The target is a flavin reductase family protein from Alphaproteobacteria, and the sequence shown may be one domain of it. The site is made mostly of strands, along with a short helical stretch and nearby loops. The binder is an antibody Fv.

Target sequence: MATKHLLEMEPVDPLMFRNVMGTFATGVAVVTSVADGVDHGMTMNALTSVSLEPCMLLICPRRGSATGRAISESGHFVVNILTSDQNDLSSQFMGNFEDRFEGVDVESSYAGPMLAGALAHIGCRVSNIHTAGDHDIVLAEALFCNGSEGSPLLFFKGGLGGFAPEGATGSDVGWSKAPRRAGATGVAKF

Starting Fv: VH: QVQLQQSGPELVRPGASVKISCKASGYSFKHHEMNWVKQRPGQGLEWIGWIFPGSDTTKYNEKFKGKATLTVDKSSSTAFMQLSSLTSEDSAVYFCATRNARNKEYWGQGTTVTVSS VL: DIVMTQAAFSNPVTLGTSASISCRSSKSLLGKNQIIYFYWYLQRPGQSPQLLIYRVSKRQSGVPDRFSGSGSGTDFALRISRVEAEDVGVYYCGQDLGTKLTFGTGTKLELK

Backbone model:
């Protein structure tokens, strides 16, 4: 009854929207790039897969961020998916530090610096950039990726945490060994 | 000190195959594309293709599909190019090359392939 | 496929004077990400190619400032001020829009 009346007059409150979106648990990444010989990076969780043919993802940096500008200038970036042991690294790439890379071990790549010890790395070439409100949508093709053993750093309701599976060998609840058809899983969920 | 060291000159007969190598050192081999480039005597540069060693993903110039096959051995940081069904048109110097995120490029010294009867 | 066209020879130049080398692409090299994927290379006699200029106008480290690149869309130029003996060789333009690299036909720079 009241739902029909509410559709029309008021935009969603930004604080309520952020709180509701926070119930959608995500991993945490640091996105890195190089522009004019300078390394840039920022922590974000605004990341999703887009396509498997070709392999594509998107990220949503805040408009005007230094890292977002470096990505636009260079045309590449690395997604560094963090482990649960990398909370300090997550914080370092959120702050207003003069040098976010101080004390950070990196490995070089075509797409920029790769943060040592990350759960996974995805090297990307930017294909398109769209402005959307106070963020950009950066669509990119994955050129390389790798993964490691470990537990992810998770973001939920404004807090950081780790993944704690049930039981010794993980949870059996909700998982299936049923064969997958190629078309049925054509778009990965992250 | 990035270095790309290519295998030595090859003298081969028409119709044969040849496999030349490019050993990389001084950088993260798996995470940089390796390009191959052909140069016939007194002629310009032709891009053959590239390979990303970490994923074995390749892209070829259409002209060289079926002629060239790009592979890697990650454990030795070595890229390979095999040329098949050789003709005199395949007599050339072949280069490997890579580029990093700061647009610094490194080229091998070249491998001369001579196809003669 | 993108075709890159250059004249085979520049006008012979005197040491210390300027030279200009042109390159034309068969289509625009401006990516949807607003990057122009255009490069200049020098191959000196008996040597491997060397990257001089990337992204139209940016000099590679160690490349003297007498080398400058310009252009847009489909038409590009490399200017060499105060030509030196070490600048002799063949100059190639290159592009990698769409991750397929192509080279121009090459322009030989000669001294008078």

Heavy- and light-chain residues carry the prefixes H: and L:, and target residues have none. Numbering is sequential along each chain. All structures and binding outcomes come from prediction, and none was measured. Each design is built on and compared with the reference, the best design so far, which at first is the starting Fv.

## Design 1: H:R102P and L:L97Q

With H:R102P in CDR-H3 and L:L97Q in CDR-L3, the Fv is far less likely to bind, by the model. In the reference, H:Arg102 lies against Val34 and forms a salt bridge with Asp39, while L:Leu97 only grazes Arg125. The variant has no reliable pose. Proline removes the charge and constrains the loop, but its effect cannot be separated from the glutamine's.

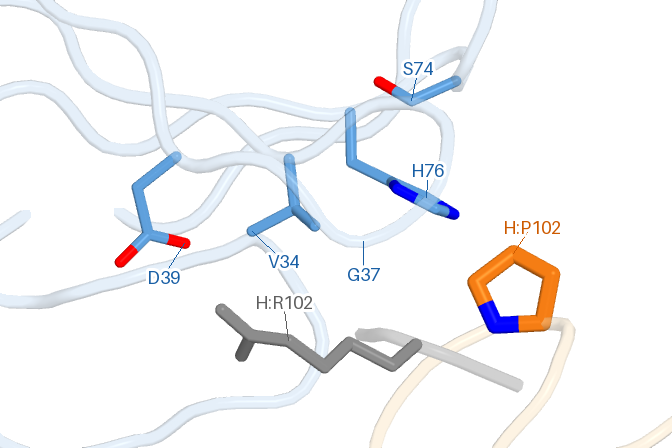
H:R102P laid onto the reference pose near Val34, Gly37 and Asp39, with the old side chain gray, the new one orange and target residues blue. The close-ups each come from a single predicted structure, whose polar contacts are dashed; the text counts only contacts that most of the models share.

## Design 2: H:S28Y and H:H31R

The CDR-H1 pair H:S28Y and H:H31R is predicted to be severely damaging. H:Ser28 hydrogen-bonds to Glu107. H:His31 rests on Ser109, Met114 and Phe144, and hydrogen-bonds to Asn146 and, backbone to backbone, to Tyr110. The variant cannot be placed with confidence. Tyrosine may be too bulky at 28, or flexible, charged arginine may be a poor substitute for the ring at 31.

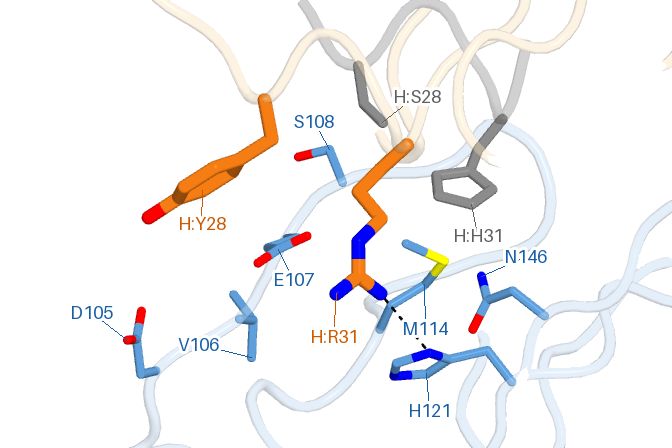
H:S28Y and H:H31R with Glu107, Ser108, Met114 and Asn146.

## Design 3: H:F52Y and L:R55N

Combining H:F52Y in CDR-H2 with L:R55N in CDR-L2 makes binding much less likely, by the model. H:Phe52 sits against Tyr110, Leu143 and Phe144, and L:Arg55 hydrogen-bonds to the Ser74 backbone. No dependable pose remains. The added hydroxyl may be unwelcome in a hydrophobic patch, and asparagine may be too short to reach the helix.

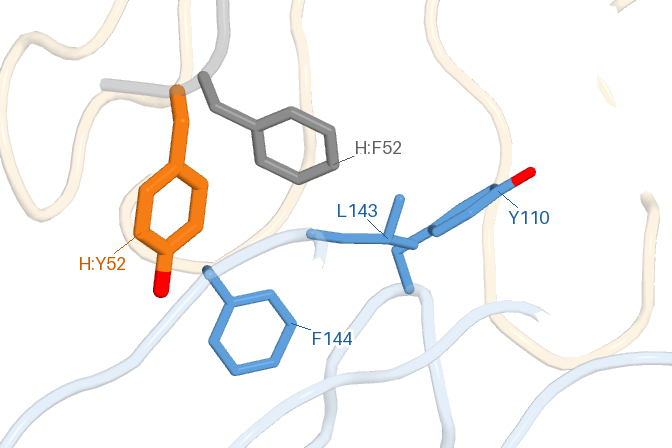
H:F52Y with Tyr110, Leu143 and Phe144.

## Design 4: H:R99E and L:D96T

H:R99E in CDR-H3 and L:D96T in CDR-L3 are together predicted to be highly damaging. H:Arg99 makes only glancing contact with Tyr110, and L:Asp96 hydrogen-bonds through its backbone to Arg125. The variant's pose is uncertain. One substitution reverses a charge and the other removes an acid near a target arginine, so either could be responsible.

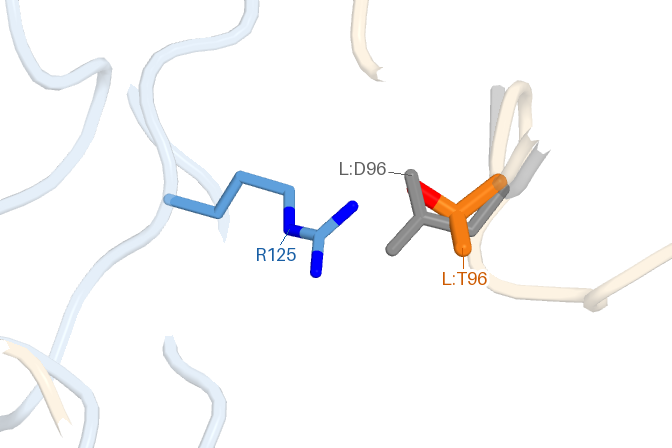
L:D96T with Arg125.

## Design 5: H:N100Y and H:A101M

The Fv carrying H:N100Y and H:A101M, neighbours in CDR-H3, is far less likely to bind, by the model. H:Asn100 brushes Ser109 and Tyr110, and H:Ala101 contacts Val34. The variant finds no convincing placement, perhaps because the loop lacks room for both larger side chains.

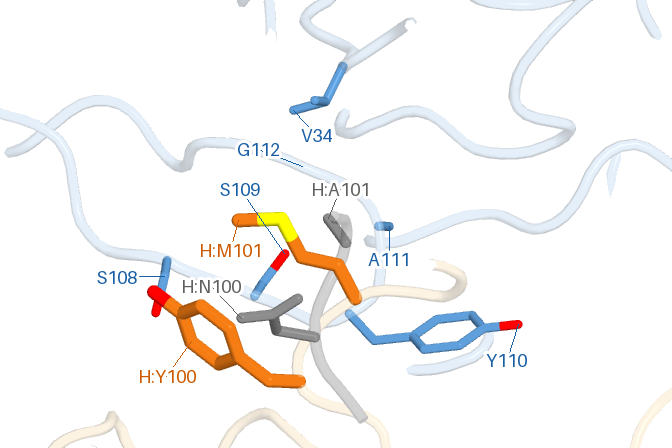
H:N100Y and H:A101M laid onto the reference pose near Val34, Ser109 and Tyr110.

## Design 6: H:R102T

On its own, H:R102T is predicted to be severely damaging. Threonine is short and neutral, so it cannot reproduce the arginine's salt bridge with Asp39 and offers less surface to Val34. This one change is enough to leave the pose unresolved, which suggests that H:Arg102 anchors CDR-H3.

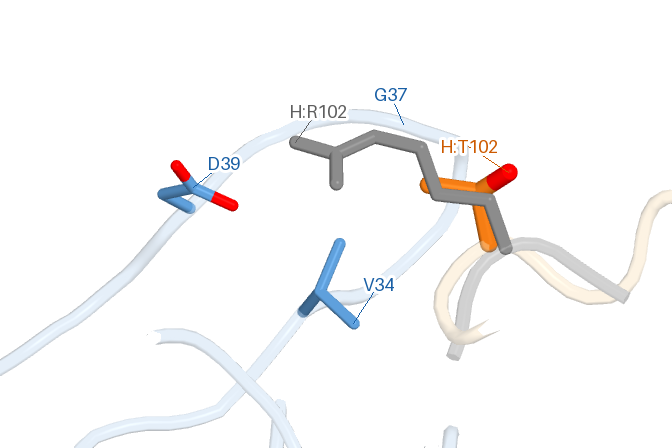
H:R102T with Val34, Gly37 and Asp39.

## Design 7: H:S55K and H:R102G

H:S55K in CDR-H2, paired with H:R102G, leaves the Fv much less likely to bind, by the model. H:Ser55 lies at the fringe of Leu143, and glycine removes the side chain that engages Val34 and Asp39. Again no pose is trustworthy. Given design 6, losing the arginine could be sufficient, so little can be said about the lysine.

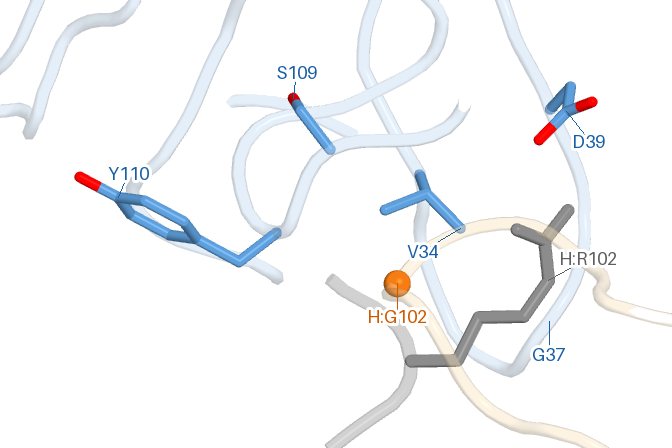
H:R102G with Val34, Gly37 and Asp39.

## Design 8: H:H31Y and L:T99L

H:H31Y in CDR-H1 with L:T99L in CDR-L3 is predicted to be advantageous, and this design becomes the reference. H:Tyr31 keeps the histidine's packing and its hydrogen bonds to Tyr110 and Asn146, and extends to Glu107. L:Leu99 contacts Arg125, as threonine did, and also reaches Leu143. Elsewhere, H:Arg102 gains a hydrogen bond to the Gly37 backbone. Both substitutions enlarge existing contacts, which plausibly explains the gain, though neither can be credited alone.

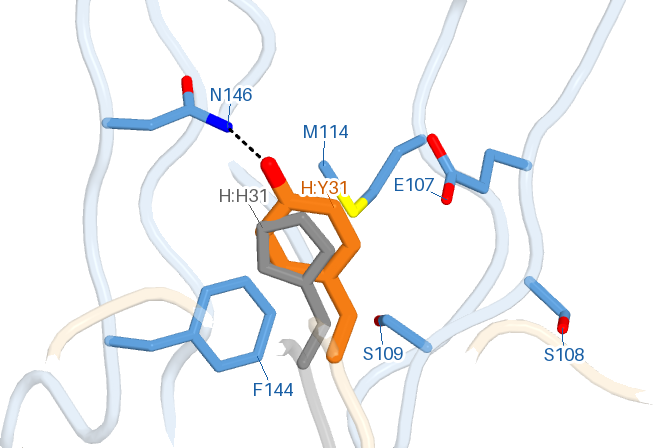
H:H31Y with Glu107, Ser109, Met114, Phe144 and Asn146.

## Design 9: L:N33S and L:Y37F

With L:N33S and L:Y37F in CDR-L1, the Fv is more likely to bind, by the model, and both are carried forward. L:Asn33 lay against Val126 and hydrogen-bonded to its backbone, whereas serine only skims the strand from Val126 to Ile129. L:Phe37 gives up the tyrosine's hydrogen bond to Arg125 but stays against that residue and adds Gly75. L:Ile35 now reaches Ser72, and L:Leu99 reaches Glu141. Improved packing may outweigh the lost hydrogen bonds.

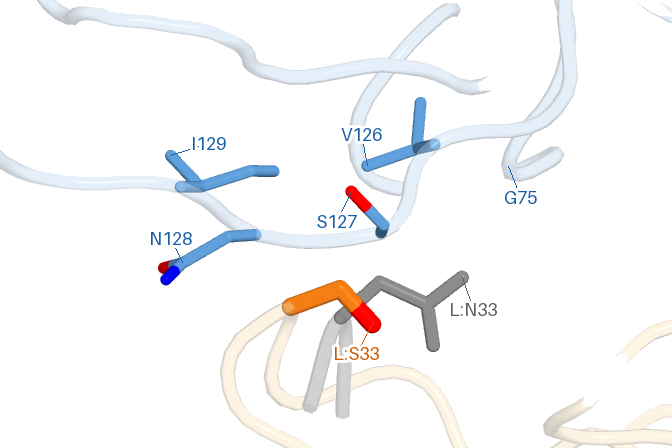
L:N33S with Gly75 and the strand from Val126 to Ile129.

## Design 10: L:I35W

L:I35W in CDR-L1 is predicted to be strongly damaging. Isoleucine fits against Ser72 and Val126. Tryptophan keeps these contacts and adds Gly75 and Ile129, but L:Lys32 loses its contact with Asn128. The large ring may displace the loop, so touching more of the target need not mean a better fit.

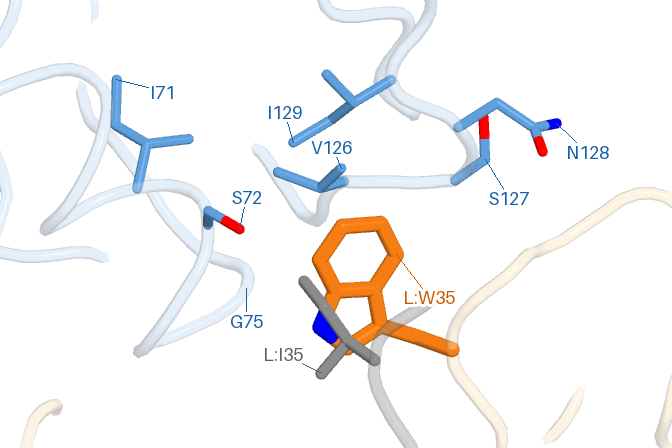
L:I35W with Ser72, Gly75, Val126 and Ile129.

## Design 11: H:A101V and L:L99Q

H:A101V in CDR-H3 and L:L99Q in CDR-L3 are predicted to be tolerated, with no clear gain, so the reference stands. Valine does not hold the alanine's contact with Val34. Glutamine barely reaches Arg125 and Leu143, where leucine packed against both and Glu141. H:Phe52 also leaves Tyr110 and Leu143, and H:Arg102 leaves Val34. New hydrogen bonds to the target backbone may compensate: H:Ser28 bonds to Ser108, and H:His32 and H:Asn100 to Tyr110.

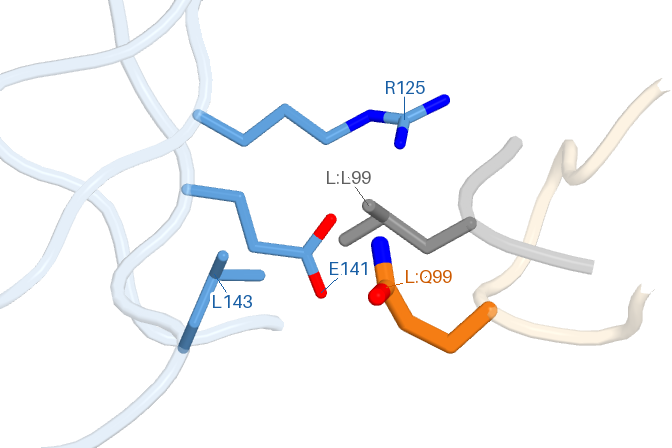
L:L99Q with Arg125, Glu141 and Leu143.

## Design 12: H:S28H and L:I35T

Binding is less likely, by the model, with H:S28H in CDR-H1 and L:I35T in CDR-L1. Histidine still touches Glu107 but lacks the serine's hydrogen bond, and H:Tyr31 loses contact with that glutamate. L:Thr35 hydrogen-bonds to the Ser72 and Gly75 backbones and sits against Gly75, but gives up Val126. The new polar contacts apparently do not repay these losses, although the cost cannot be assigned to one substitution.

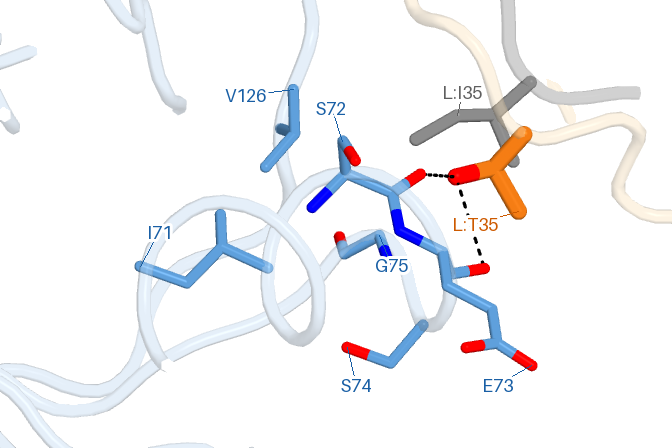
L:I35T with Ser72, Gly75 and Val126.

## Design 13: L:K32Y and L:F37D

The CDR-L1 substitutions L:K32Y and L:F37D are predicted to be very damaging. L:Lys32 contacts Asn128 and shares a backbone hydrogen bond with Ile129. Tyrosine loses that bond, bonds to the Gly75 backbone instead, and lies across Val126, Asn128 and Ile129. L:Asp37 trades the ring's packing on Gly75 and Arg125 for a salt bridge with Arg125. That charge pair may be worth less than the ring, or the tyrosine may disturb the loop.

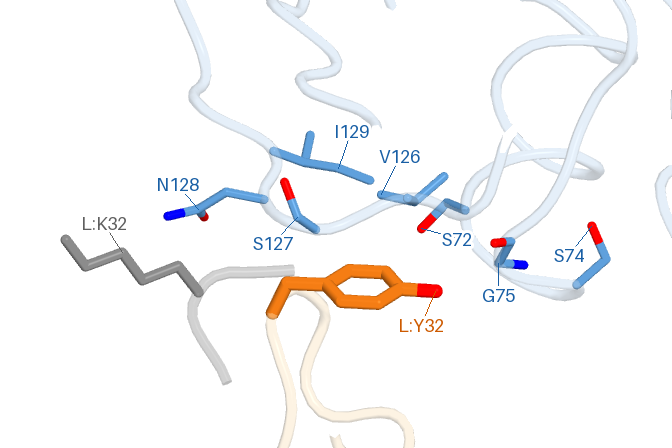
L:K32Y with Gly75, Val126, Asn128 and Ile129.

## Design 14: H:E33F

H:E33F in CDR-H1 makes the Fv far more likely to bind, by the model, and gives a new reference. Glutamate lay against Tyr110, and phenylalanine covers both Tyr110 and Leu143, contacts that H:Phe52 gives up. L:Phe37 gains His76, while L:Leu99 leaves Arg125. The gain belongs to this single substitution, probably because a nonpolar ring suits the hydrophobic patch, where a carboxylate is costly to strip of water.

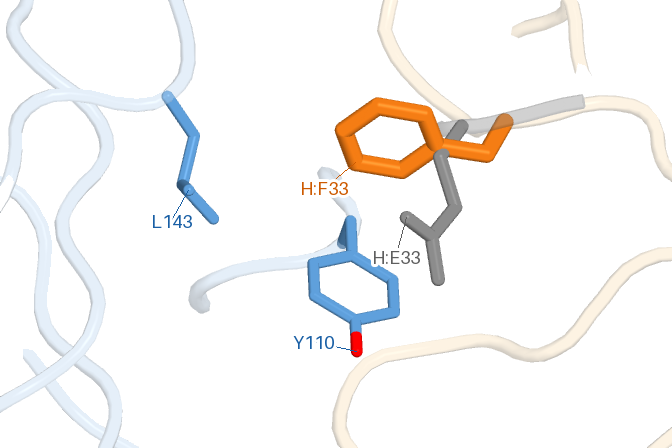
H:E33F with Tyr110 and Leu143.

## Design 15: L:D96P

The prediction for L:D96P in CDR-L3 is severely damaging. L:Asp96 holds Arg125 through a salt bridge and a backbone hydrogen bond. With proline, both are lost and the Fv adopts a different pose, in which this residue meets Gly103. As in design 4, removing the acid accompanies a large loss, suggesting that it helps to orient the Fv, although proline may also distort the loop.

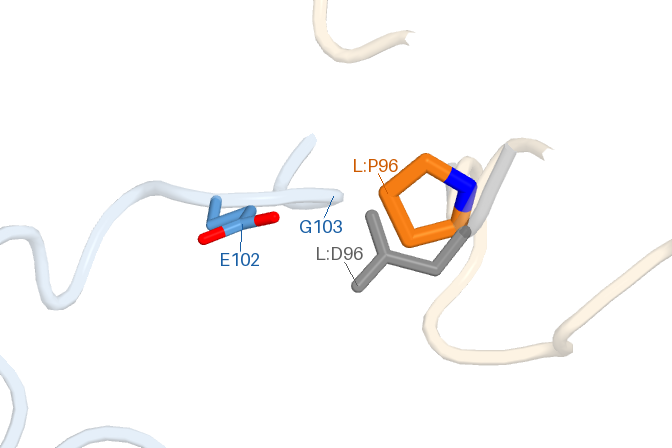
L:D96P with Glu102 and Gly103, the reference binder being laid onto the variant's pose.

## Design 16: H:F33W and H:R99N

Together, H:F33W in CDR-H1 and H:R99N in CDR-H3 make binding far less likely, by the model. Tryptophan retains Tyr110 and Leu143 and adds Phe144, and asparagine rests on Tyr110, which arginine only grazed. These contacts do not explain the loss. The larger ring may crowd the patch, or H:Arg99, also replaced in design 4, may support the loop's shape.

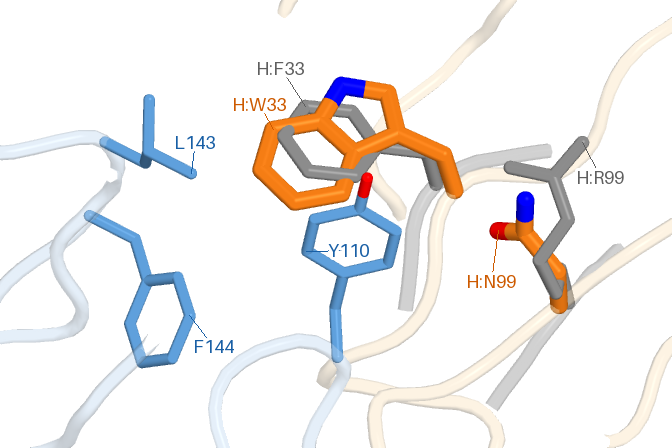
H:F33W and H:R99N with Tyr110, Leu143 and Phe144.

## Design 17: L:S33I

L:S33I in CDR-L1 is predicted to be tolerated, with essentially no change, and is not retained. Isoleucine packs against Val126, Asn128 and Ile129, which serine only skims, but L:Ile35 loses Val126. The gain and loss may cancel.

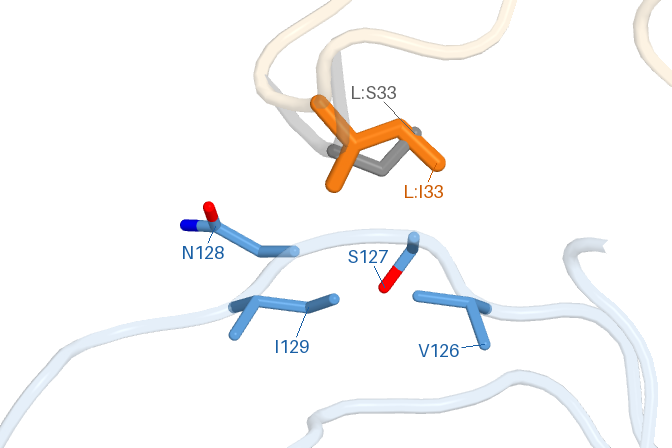
L:S33I with Val126, Ser127, Asn128 and Ile129.

## What the predictions favor

The best design is design 14, which carries H:H31Y, H:E33F, L:N33S, L:Y37F and L:T99L. By the model, it is far more likely to bind than the starting Fv, and its interface is predicted with confidence.

Final Fv: VH: QVQLQQSGPELVRPGASVKISCKASGYSFKYHFMNWVKQRPGQGLEWIGWIFPGSDTTKYNEKFKGKATLTVDKSSSTAFMQLSSLTSEDSAVYFCATRNARNKEYWGQGTTVTVSS VL: DIVMTQAAFSNPVTLGTSASISCRSSKSLLGKSQIIFFYWYLQRPGQSPQLLIYRVSKRQSGVPDRFSGSGSGTDFALRISRVEAEDVGVYYCGQDLGLKLTFGTGTKLELK

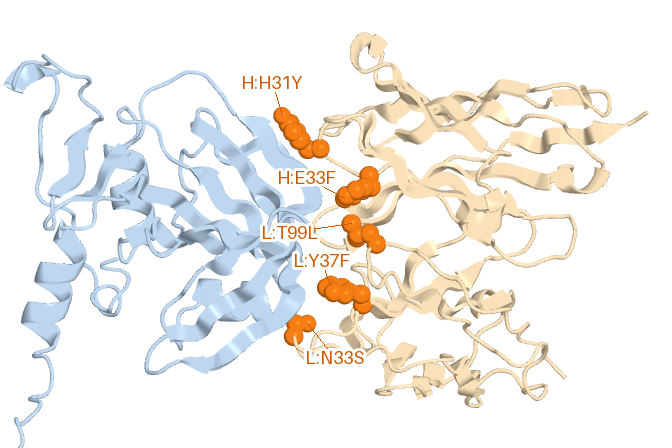
The final complex, with the target pale blue, the binder pale orange and the side chains that differ from the start as orange spheres.

The predictions favor nonpolar cover for the patch formed by Tyr110, Leu143 and Phe144. The clearest case is phenylalanine at H:33, with H:Phe52 on Phe144 and L:Leu99 also on Leu143. They also favor keeping H:Arg102 opposite Asp39 and L:Asp96 opposite Arg125, since even single substitutions at these positions are predicted to be severely damaging.

Around these, the favored design has a medium-sized aliphatic residue, L:Ile35, against Ser72, Gly75 and Val126. It also has a tyrosine at H:31 along Glu107, Ser109 and Met114, a small hydrogen-bond donor at H:28 for Glu107, and a phenylalanine at L:37 against Gly75, His76 and Arg125, though these preferences rest on paired substitutions. L:33 accepts either serine or isoleucine.

The predictions argue against a glutamate at H:33, tryptophan at L:35 and loss of either salt bridge. With less certainty, they discourage replacing H:Arg99, enlarging H:100 and H:101 together, tryptophan at H:33 and an acid at L:37.